# Swaps in a minibinder against ribosomal protein uL10

The target is the bacterial large ribosomal subunit protein uL10, or possibly one domain of it.

Target sequence: MARKEKEVFVNELTDRLRTNNNFILTDYKGLNVEEMTDLRNRMNKIGCEFKVVKNTLARLAMKNLKLESLIEYLRGPTAIAVEKTDIIVATKTLVDFSRQHQNLKIKGGFLEGHVILPQEVESLAKLPSKEVLLAQVCLSLQRPIVRFYGVLQGLGRNLIFLLDAIRKKKPEEVKEE

Starting binder sequence: SAKTMRRLAILVVMKSVRKGIEQLRRALREAKRSKRKDKRIIRRLERDIRILEEAQRILKRAL

In silico complex, binder last:
Amino acid sequence: MARKEKEVFVNELTDRLRTNNNFILTDYKGLNVEEMTDLRNRMNKIGCEFKVVKNTLARLAMKNLKLESLIEYLRGPTAIAVEKTDIIVATKTLVDFSRQHQNLKIKGGFLEGHVILPQEVESLAKLPSKEVLLAQVCLSLQRPIVRFYGVLQGLGRNLIFLLDAIRKKKPEEVKEE
Amino acid sequence: SAKTMRRLAILVVMKSVRKGIEQLRRALREAKRSKRKDKRIIRRLERDIRILEEAQRILKRAL
Repeated sequence: MARKEKEVFVNELTDRLRTNNNFILTDYKGLNVEEMTDLRNRMNKIGCEFKVVKNTLARLAMKNLKLESLIEYLRGPTAIAVEKTDIIVATKTLVDFSRQHQNLKIKGGFLEGHVILPQEVESLAKLPSKEVLLAQVCLSLQRPIVRFYGVLQGLGRNLIFLLDAIRKKKPEEVKEE
Repeated sequence: SAKTMRRLAILVVMKSVRKGIEQLRRALREAKRSKRKDKRIIRRLERDIRILEEAQRILKRAL
């Protein structure tokens, strides 16, 4: 890989990890092509990208992100699962796969600015669904914060409604992301 | 352990709160760009942002 191609790869990986802020590191040593294809397909179905990375380039990306504590996990064949929607579902998928294919091993993860140890990643897979978890955490909080549950649950519908109202007053096409 | 599960639960919920704030701020910018600047919509978005920002502070403290 040429020097400029390596720089592009590092920059792209850095940007992807910065914008997606939640990811899991795995060791795929011993997985055959069929197993790797199966894992990629399962991860893609749940909106999670599973990407094999060269450790020397991944270390540079971690330095760019100020995540030097993760560099120690970049030993041996490394793949990164980048989560976009539901970290619990992504983690359950990886843990279930590792039980069926013992050559896949969980190295650790990164969740909302915090390093997650391998055993914590396995605990994350045991959490209830995001909807149940949100309700449980909301019920355990003090009175002023209980209202955030309603805001979060209504976000999709409320944003669509508000954007439609803006569009009706100004008839231009609006692309939602 | 129960402490570990609680910490992980809080982190997962913090992601939802952070994403909610980002979505509300984007909607607020668009509402303020409108020439009419519907004040009811803007006030609602600002209120919802304040609610989520308070939740964020409480969740961070609970870690």

All structures and binding outcomes here are predictions, with no measured affinities behind them.

Trial 1. Computed against the parent sequence, at this point the starting binder, Arg18Leu, Ala31Trp and Glu54Trp are strongly negative for binding. In the parent, Arg18 forms a salt bridge with target Glu112, Ala31 grazes target Ile166, and Glu54 has no stable partner. The variant cannot be placed reliably on the target. Leucine cannot replace the charge pair, which may explain the loss, although either bulky tryptophan could contribute.

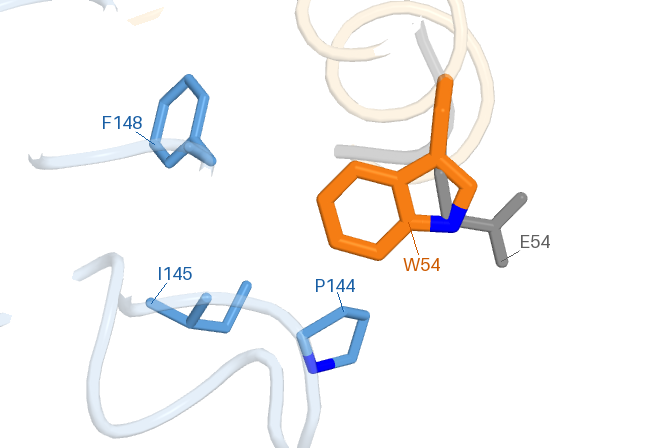
Glu54Trp near target Pro144, Ile145 and Phe148, with the old side chain in gray, the new one in orange and target residues in blue. In every panel, a dashed line is a polar contact in that particular model; the text follows the consensus of the predictions, so the two can differ.

Trial 2. With Arg7Lys introduced, predicted affinity holds about steady. On the binder's first helix, lysine makes the same salt bridge to target Glu120 as arginine. A positive charge on a long, flexible side chain appears sufficient here. With no clear gain, the parent sequence stays.

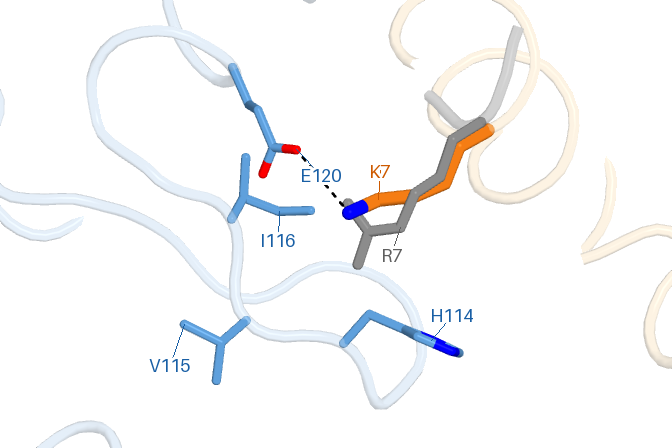
Arg7Lys with target His114, Val115, Ile116 and Glu120.

Trial 3. Ala9Lys, Leu11Glu and Ile51Val together are likely to be highly detrimental to binding. In the parent sequence, Ala9 rests on target Leu133, Leu11 on target Leu111 and His114, and Ile51, in the second helix, on target Arg147, Phe148 and Val151. No dependable bound arrangement emerges for the variant. Placing a carboxylate against Leu111 could be costly, but the swaps are not tested separately.

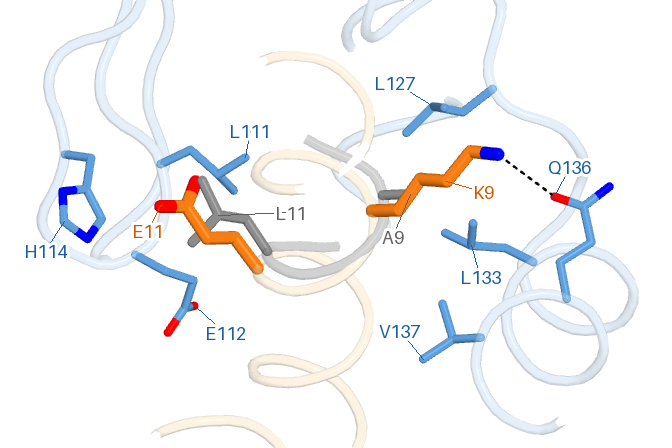
Leu11Glu and Ala9Lys with target Leu111, His114, Leu133 and their neighbors.

Trial 4. Arg18Tyr versus the parent sequence gives a large predicted binding advantage to the parent. This lone swap removes the salt bridge to target Glu112 and leaves the binder's placement uncertain. Tyrosine can donate a hydrogen bond but has no positive charge. Since the leucine variant in trial 1 also lacks that charge, the pairing with Glu112 probably matters.

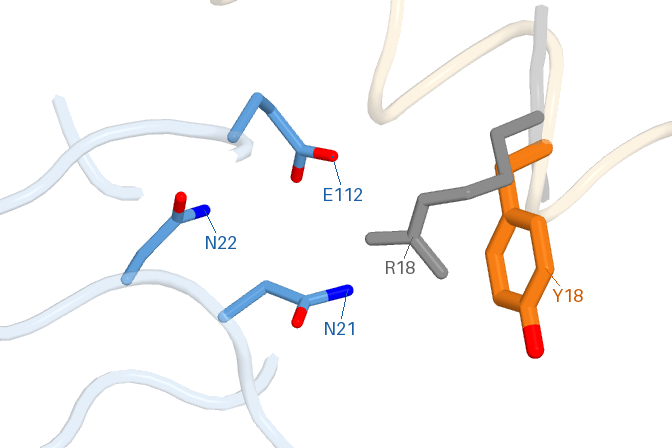
Arg18Tyr with target Asn21, Asn22 and Glu112.

Trial 5. Once Leu8Gln, Asp38Asn and Leu52Ile are in the sequence, affinity is expected to be much lower. The parent's Leu8 nestles among target Ile116, Glu120, Ser123 and Leu124, and its Leu52 lies against target Phe148, Val151 and Leu152. Asp38, in the binder's loop, has no lasting contact. The variant yields no trustworthy complex. Burying a polar amide in place of Leu8 is a plausible cause, though unproven.

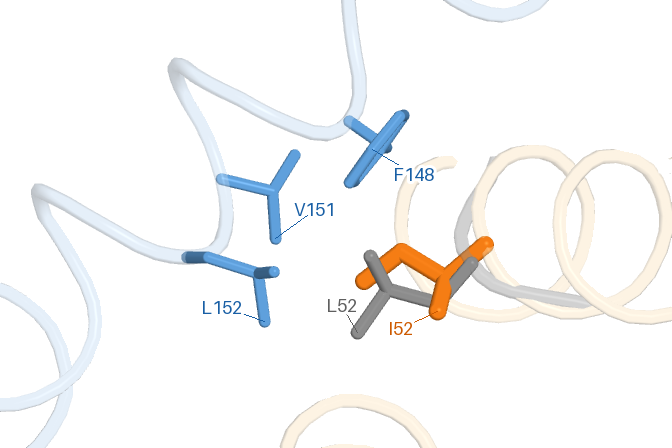
Leu52Ile with target Phe148, Val151 and Leu152, the variant laid onto the earlier design's pose.

Trial 6. Computed against the parent sequence, Leu11Tyr, Val12Met and Ile51Met are sharply negative for binding. All remain largely nonpolar, yet the variant finds no convincing position on the target. The parent's Val12 fits against target Ile87, Ile88 and Leu133, while Leu11 and Ile51 pack as described in trial 3. Larger or longer side chains may crowd these sites, suggesting that shape matters as well as hydrophobicity.

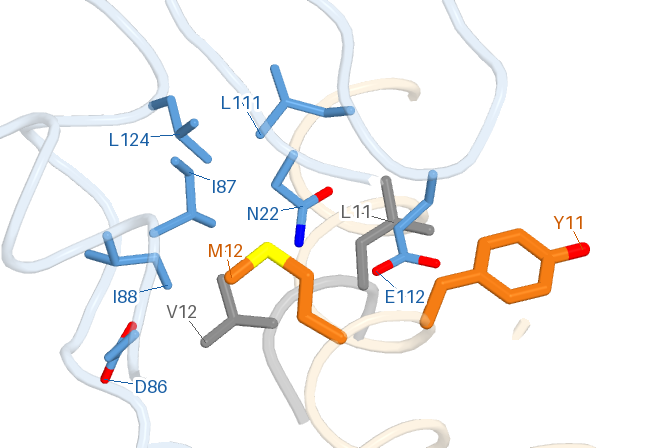
Val12Met and Leu11Tyr with target Ile87, Ile88, Leu111, Leu124 and nearby residues.

Trial 7. With Ala9Lys, Glu30Lys and Ala55Gln introduced, modelled affinity barely moves, and the parent sequence stays. Lys9 keeps alanine's contact with target Leu133, reaches Leu127 and hydrogen-bonds to Gln136. Lys30 settles on target Leu163, which glutamate only brushed. Gln55 retains target Phe148 but loses Ile145, as does binder Ile58, so gains and losses may cancel. The tolerance of Lys9 points toward Leu11Glu or Ile51Val as the trouble in trial 3.

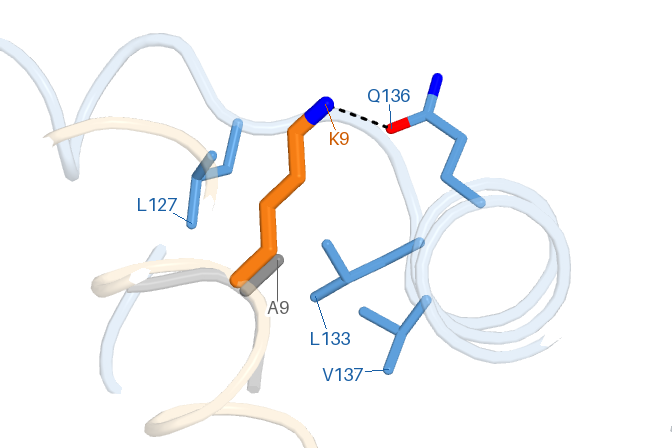
Ala9Lys with target Leu127, Leu133, Gln136 and Val137.

Trial 8. Met5Arg, Arg44Phe and Leu52Ile are likely to be neutral for binding, and are not carried forward. Arg5 keeps methionine's contact with target Leu127 but gives up Ser123 and Lys126. Position 44 only skims the target with either side chain. Ile52 meets target Phe148, Val151 and Leu152 just as leucine does, which strengthens the suspicion that Leu8Gln drives the loss in trial 5.

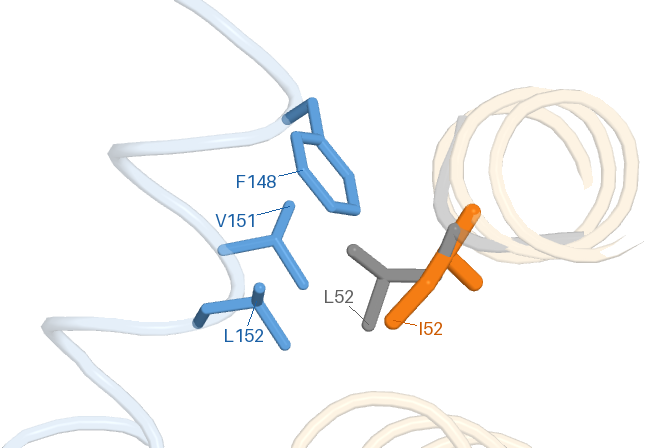
Leu52Ile with target Phe148, Val151 and Leu152.

Trial 9. Lys15Ser versus the parent sequence gives the predicted binding advantage to the variant. Lys15 lies against target Asn22 and Glu112 and forms a salt bridge with Glu83. Serine instead hydrogen-bonds to Asn22 and Glu112. Meanwhile, binder Lys19 takes over the Glu83 salt bridge and bonds to the backbone of target Lys84, and binder Arg18 gains a hydrogen bond to target Asn21. The smaller side chain seems to let its neighbors engage these target residues. The variant becomes the parent sequence.

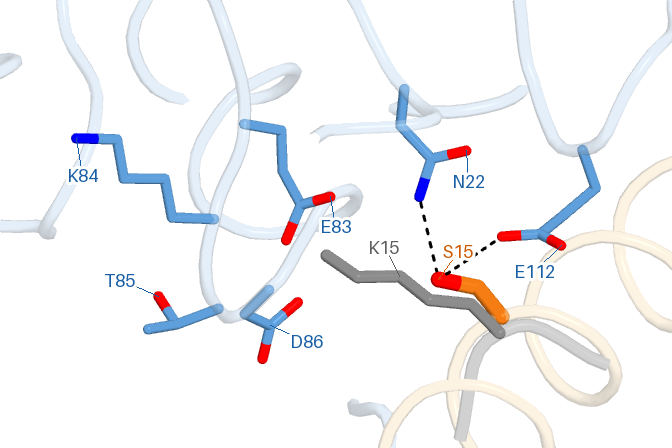
Lys15Ser with target Asn22, Glu83, Lys84, Thr85, Asp86 and Glu112.

Trial 10. Once Gly20Leu, Lys35Glu and Leu59Phe are in the sequence, affinity is expected to be essentially unchanged. Leu20 packs on target Leu155, which glycine hardly reaches, and position 35 still has no steady partner. Phe59 turns glancing contacts with target Val137 and Leu141 into packing that extends to Ile145 and Phe148. Binder Ile51 loses Phe148, however, so the added bulk may partly displace existing packing. The parent sequence stays.

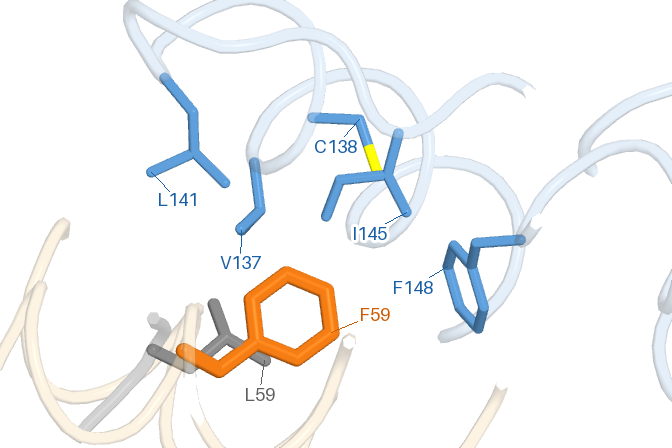
Leu59Phe with target Val137, Cys138, Leu141, Ile145 and Phe148.

Trial 11. Computed against the parent sequence, Thr4Arg is flat for binding and is not kept. Near the start of the first helix, threonine just touches target Glu120. Arginine lies against it more fully but forms no salt bridge. Binder Arg7 already pairs with that glutamate, so another positive charge may have little to add.

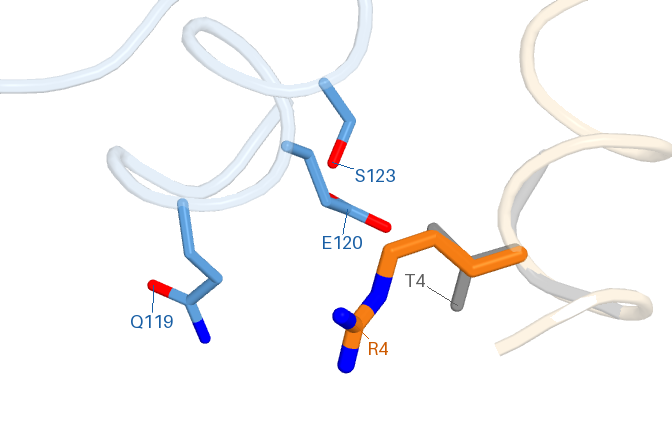
Thr4Arg with target Gln119, Glu120 and Ser123.

Trial 12. With Arg7Lys, Met14Phe and Leu24Arg introduced, predicted affinity stays level, and so the parent sequence remains. Lys7 preserves the salt bridge to target Glu120, and Phe14 leans on target Glu112 more than methionine does. Arg24 abandons leucine's contact with target Leu155. The binder shifts, and also lets go of target Leu159 and Leu162. This stretch of target helix may therefore contribute little.

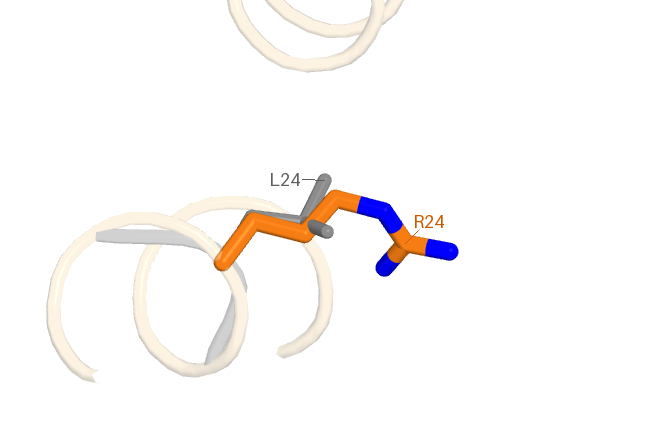
Leu24Arg, with the old binder laid onto the new pose and no target residue close enough to be drawn.

Trial 13. Ser15Met is likely, relative to the parent sequence, to be detrimental to binding. Methionine spreads over target Asn22, Glu83, Ile87 and Glu112, but forfeits serine's hydrogen bonds to Asn22 and Glu112. The bond between binder Arg18 and target Asn21 also disappears. Broader packing apparently does not make up for lost hydrogen bonds at this polar site, and Ser15 stays.

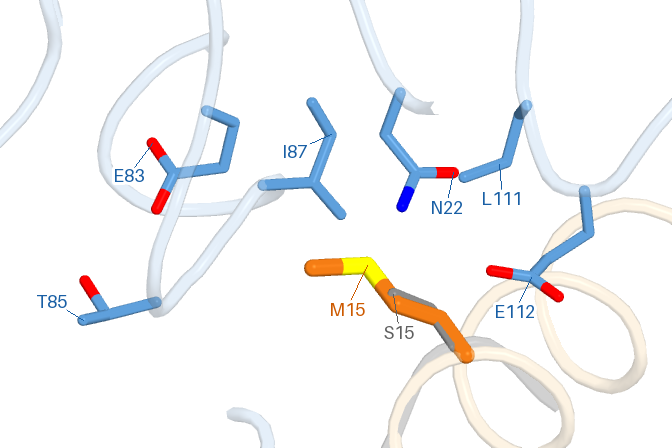
Ser15Met with target Asn22, Glu83, Thr85, Ile87, Leu111 and Glu112.

Trial 14. Ile41Met versus the parent sequence is a tie in predicted binding. Isoleucine, early in the second helix, packs on target Leu162, whereas methionine holds no steady contact. Binder Leu45 also loses Leu162, while binder Leu59 gains target Leu141. As in trial 12, the Leu162 contacts look dispensable. The swap is not kept.

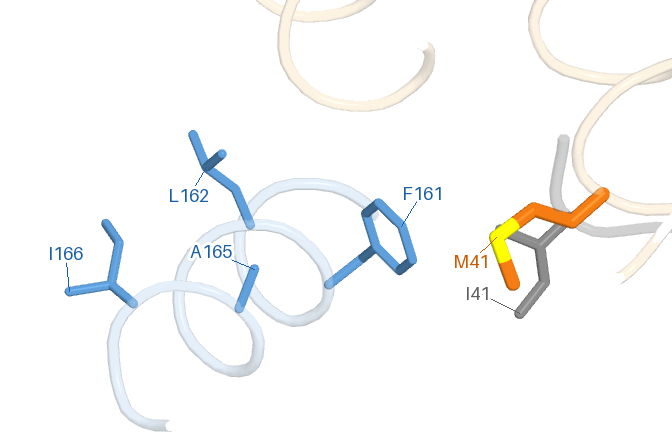
Ile41Met with target Phe161, Leu162, Ala165 and Ile166.

Trial 15. Once Val17Ala, Gly20Asn and Leu52Glu are in the sequence, affinity is expected to be about the same. Ala17 loses valine's contact with target Phe148, Asn20 only brushes target Val151 and Gly154, and Glu52 keeps Val151 while dropping Phe148 and Leu152. Less packing and a new charge beside a hydrophobic surface would ordinarily hurt, so the contacts do not explain the tie. The parent sequence stays.

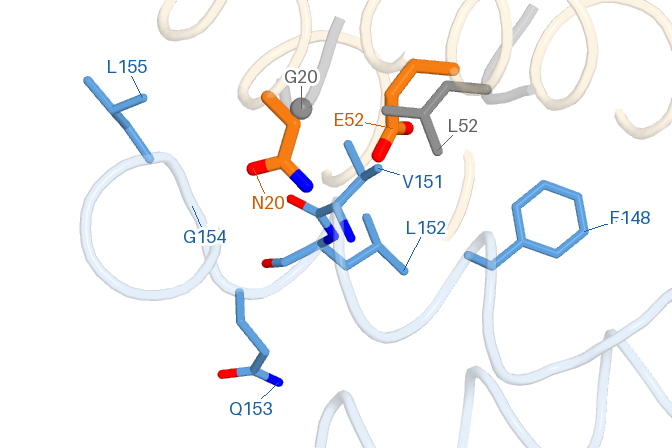
Leu52Glu and Gly20Asn with target Phe148, Val151, Leu152, Gly154 and Leu155.

Trial 16. Computed against the parent sequence, Val12Ala, Ser16Tyr and Ile58Glu are positive for binding. Where Ser16 barely reaches the target, Tyr16 packs on its Asp86, Ile88, Lys130 and Leu134 and hydrogen-bonds to Asp86. Ala12 keeps target Ile88 but releases Ile87 and Leu133, perhaps making room for the ring one helical turn away. Glu58 rests on target Ile145, which isoleucine only grazes. Binder Ser15 loses its hydrogen bond to target Glu112 but keeps the one to Asn22. No swap can be credited alone, and all three enter the new parent sequence.

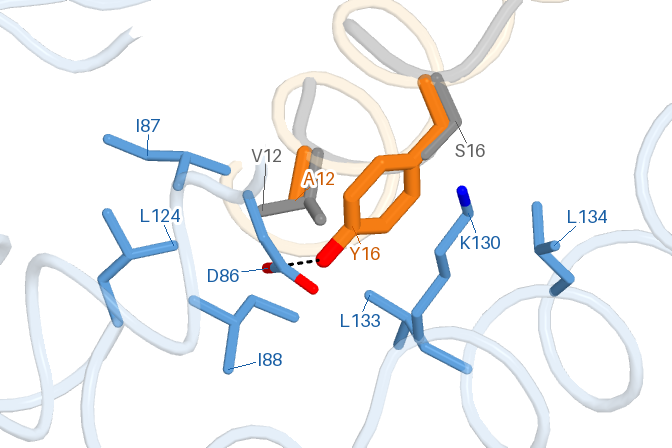
Val12Ala and Ser16Tyr with target Asp86, Ile87, Ile88, Lys130, Leu133 and Leu134.

Trial 17. With Ser15His introduced, modelled affinity falls. Histidine packs against target Ile87, Leu111 and Glu112 but lacks serine's hydrogen bond to Asn22. Binder Arg18 loses its bond to target Asn21, Lys19 its salt bridge to target Glu83, and Tyr16 its contact with target Leu134. Lysine, methionine and histidine all trail serine here, suggesting that the site suits a small hydrogen-bonding group. Ser15 stays.

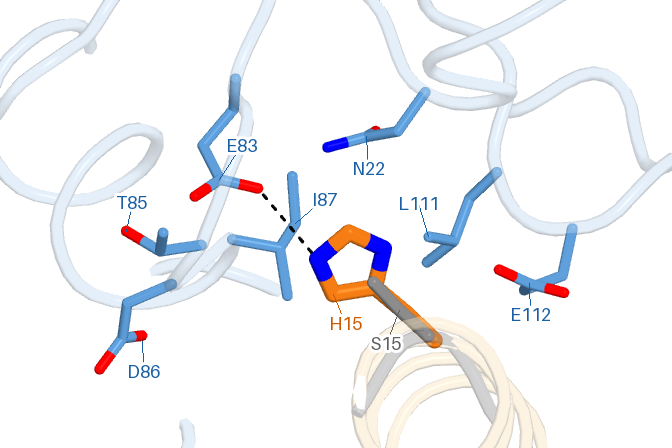
Ser15His with target Asn22, Glu83, Ile87, Leu111 and Glu112.

Trial 18. Met14Asn is likely to be neutral for binding the target. Asparagine trades methionine's packing on target Glu112 for a hydrogen bond to it, while binder Leu8 slips off target Ile116. Either kind of contact seems acceptable at position 14, and the parent sequence stays.

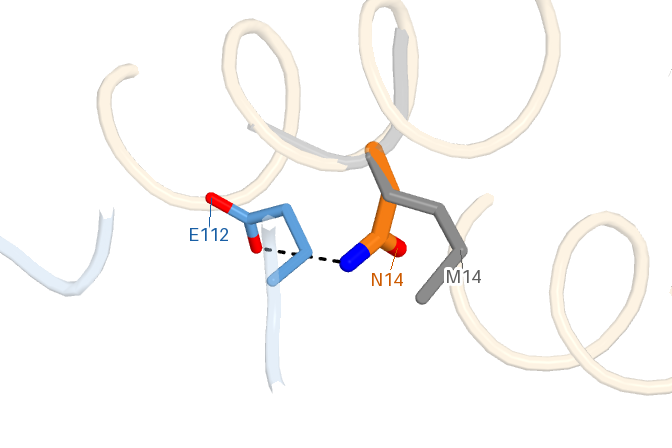
Met14Asn with target Glu112.

The best design is the variant from trial 16, which carries Val12Ala, Lys15Ser, Ser16Tyr and Ile58Glu. It is predicted to bind far better than the starting binder, with a confidently modelled interface.

Final binder sequence: SAKTMRRLAILAVMSYVRKGIEQLRRALREAKRSKRKDKRIIRRLERDIRILEEAQRELKRAL

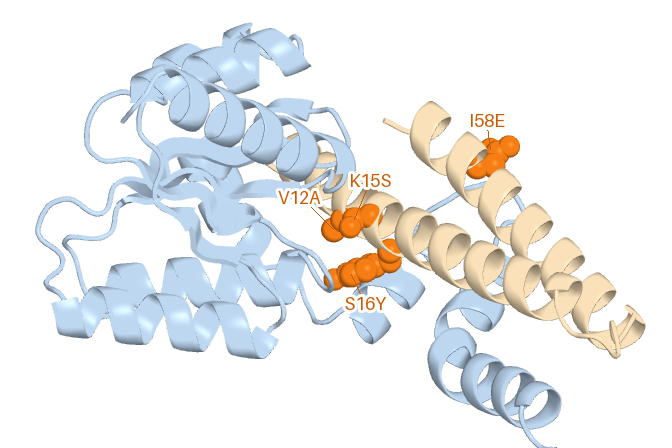
The whole final complex, with the target in pale blue, the binder in pale orange and side chains that differ from the start as orange spheres.

The predictions favor a binder whose first helix combines close packing with well-placed polar groups. The clearest preferences are for arginine at binder position 18, paired with target Glu112, and serine at 15, bonded to target Asn22. Binder Lys19 pairs with target Glu83, and either arginine or lysine at 7 serves target Glu120. Evidence from grouped swaps supports leucines at 8 and 11, against target Ile116, Leu124 and Leu111, and a small residue at 12 beside a tyrosine at 16 that reaches target Asp86 and Ile88.

Binder Val13 and the second helix's Ile51 and Leu52 cover the hydrophobic surface around target Phe148, although position 52 tolerates change. Extra packing from position 59 brings no predicted gain in the combination tried, and contacts toward target Leu162 appear optional. The predictions argue against losing the charge at 18 or enlarging 15 and, less certainly, against polar residues at 8 or 11, added bulk at 11 or 12, and replacing Ile51.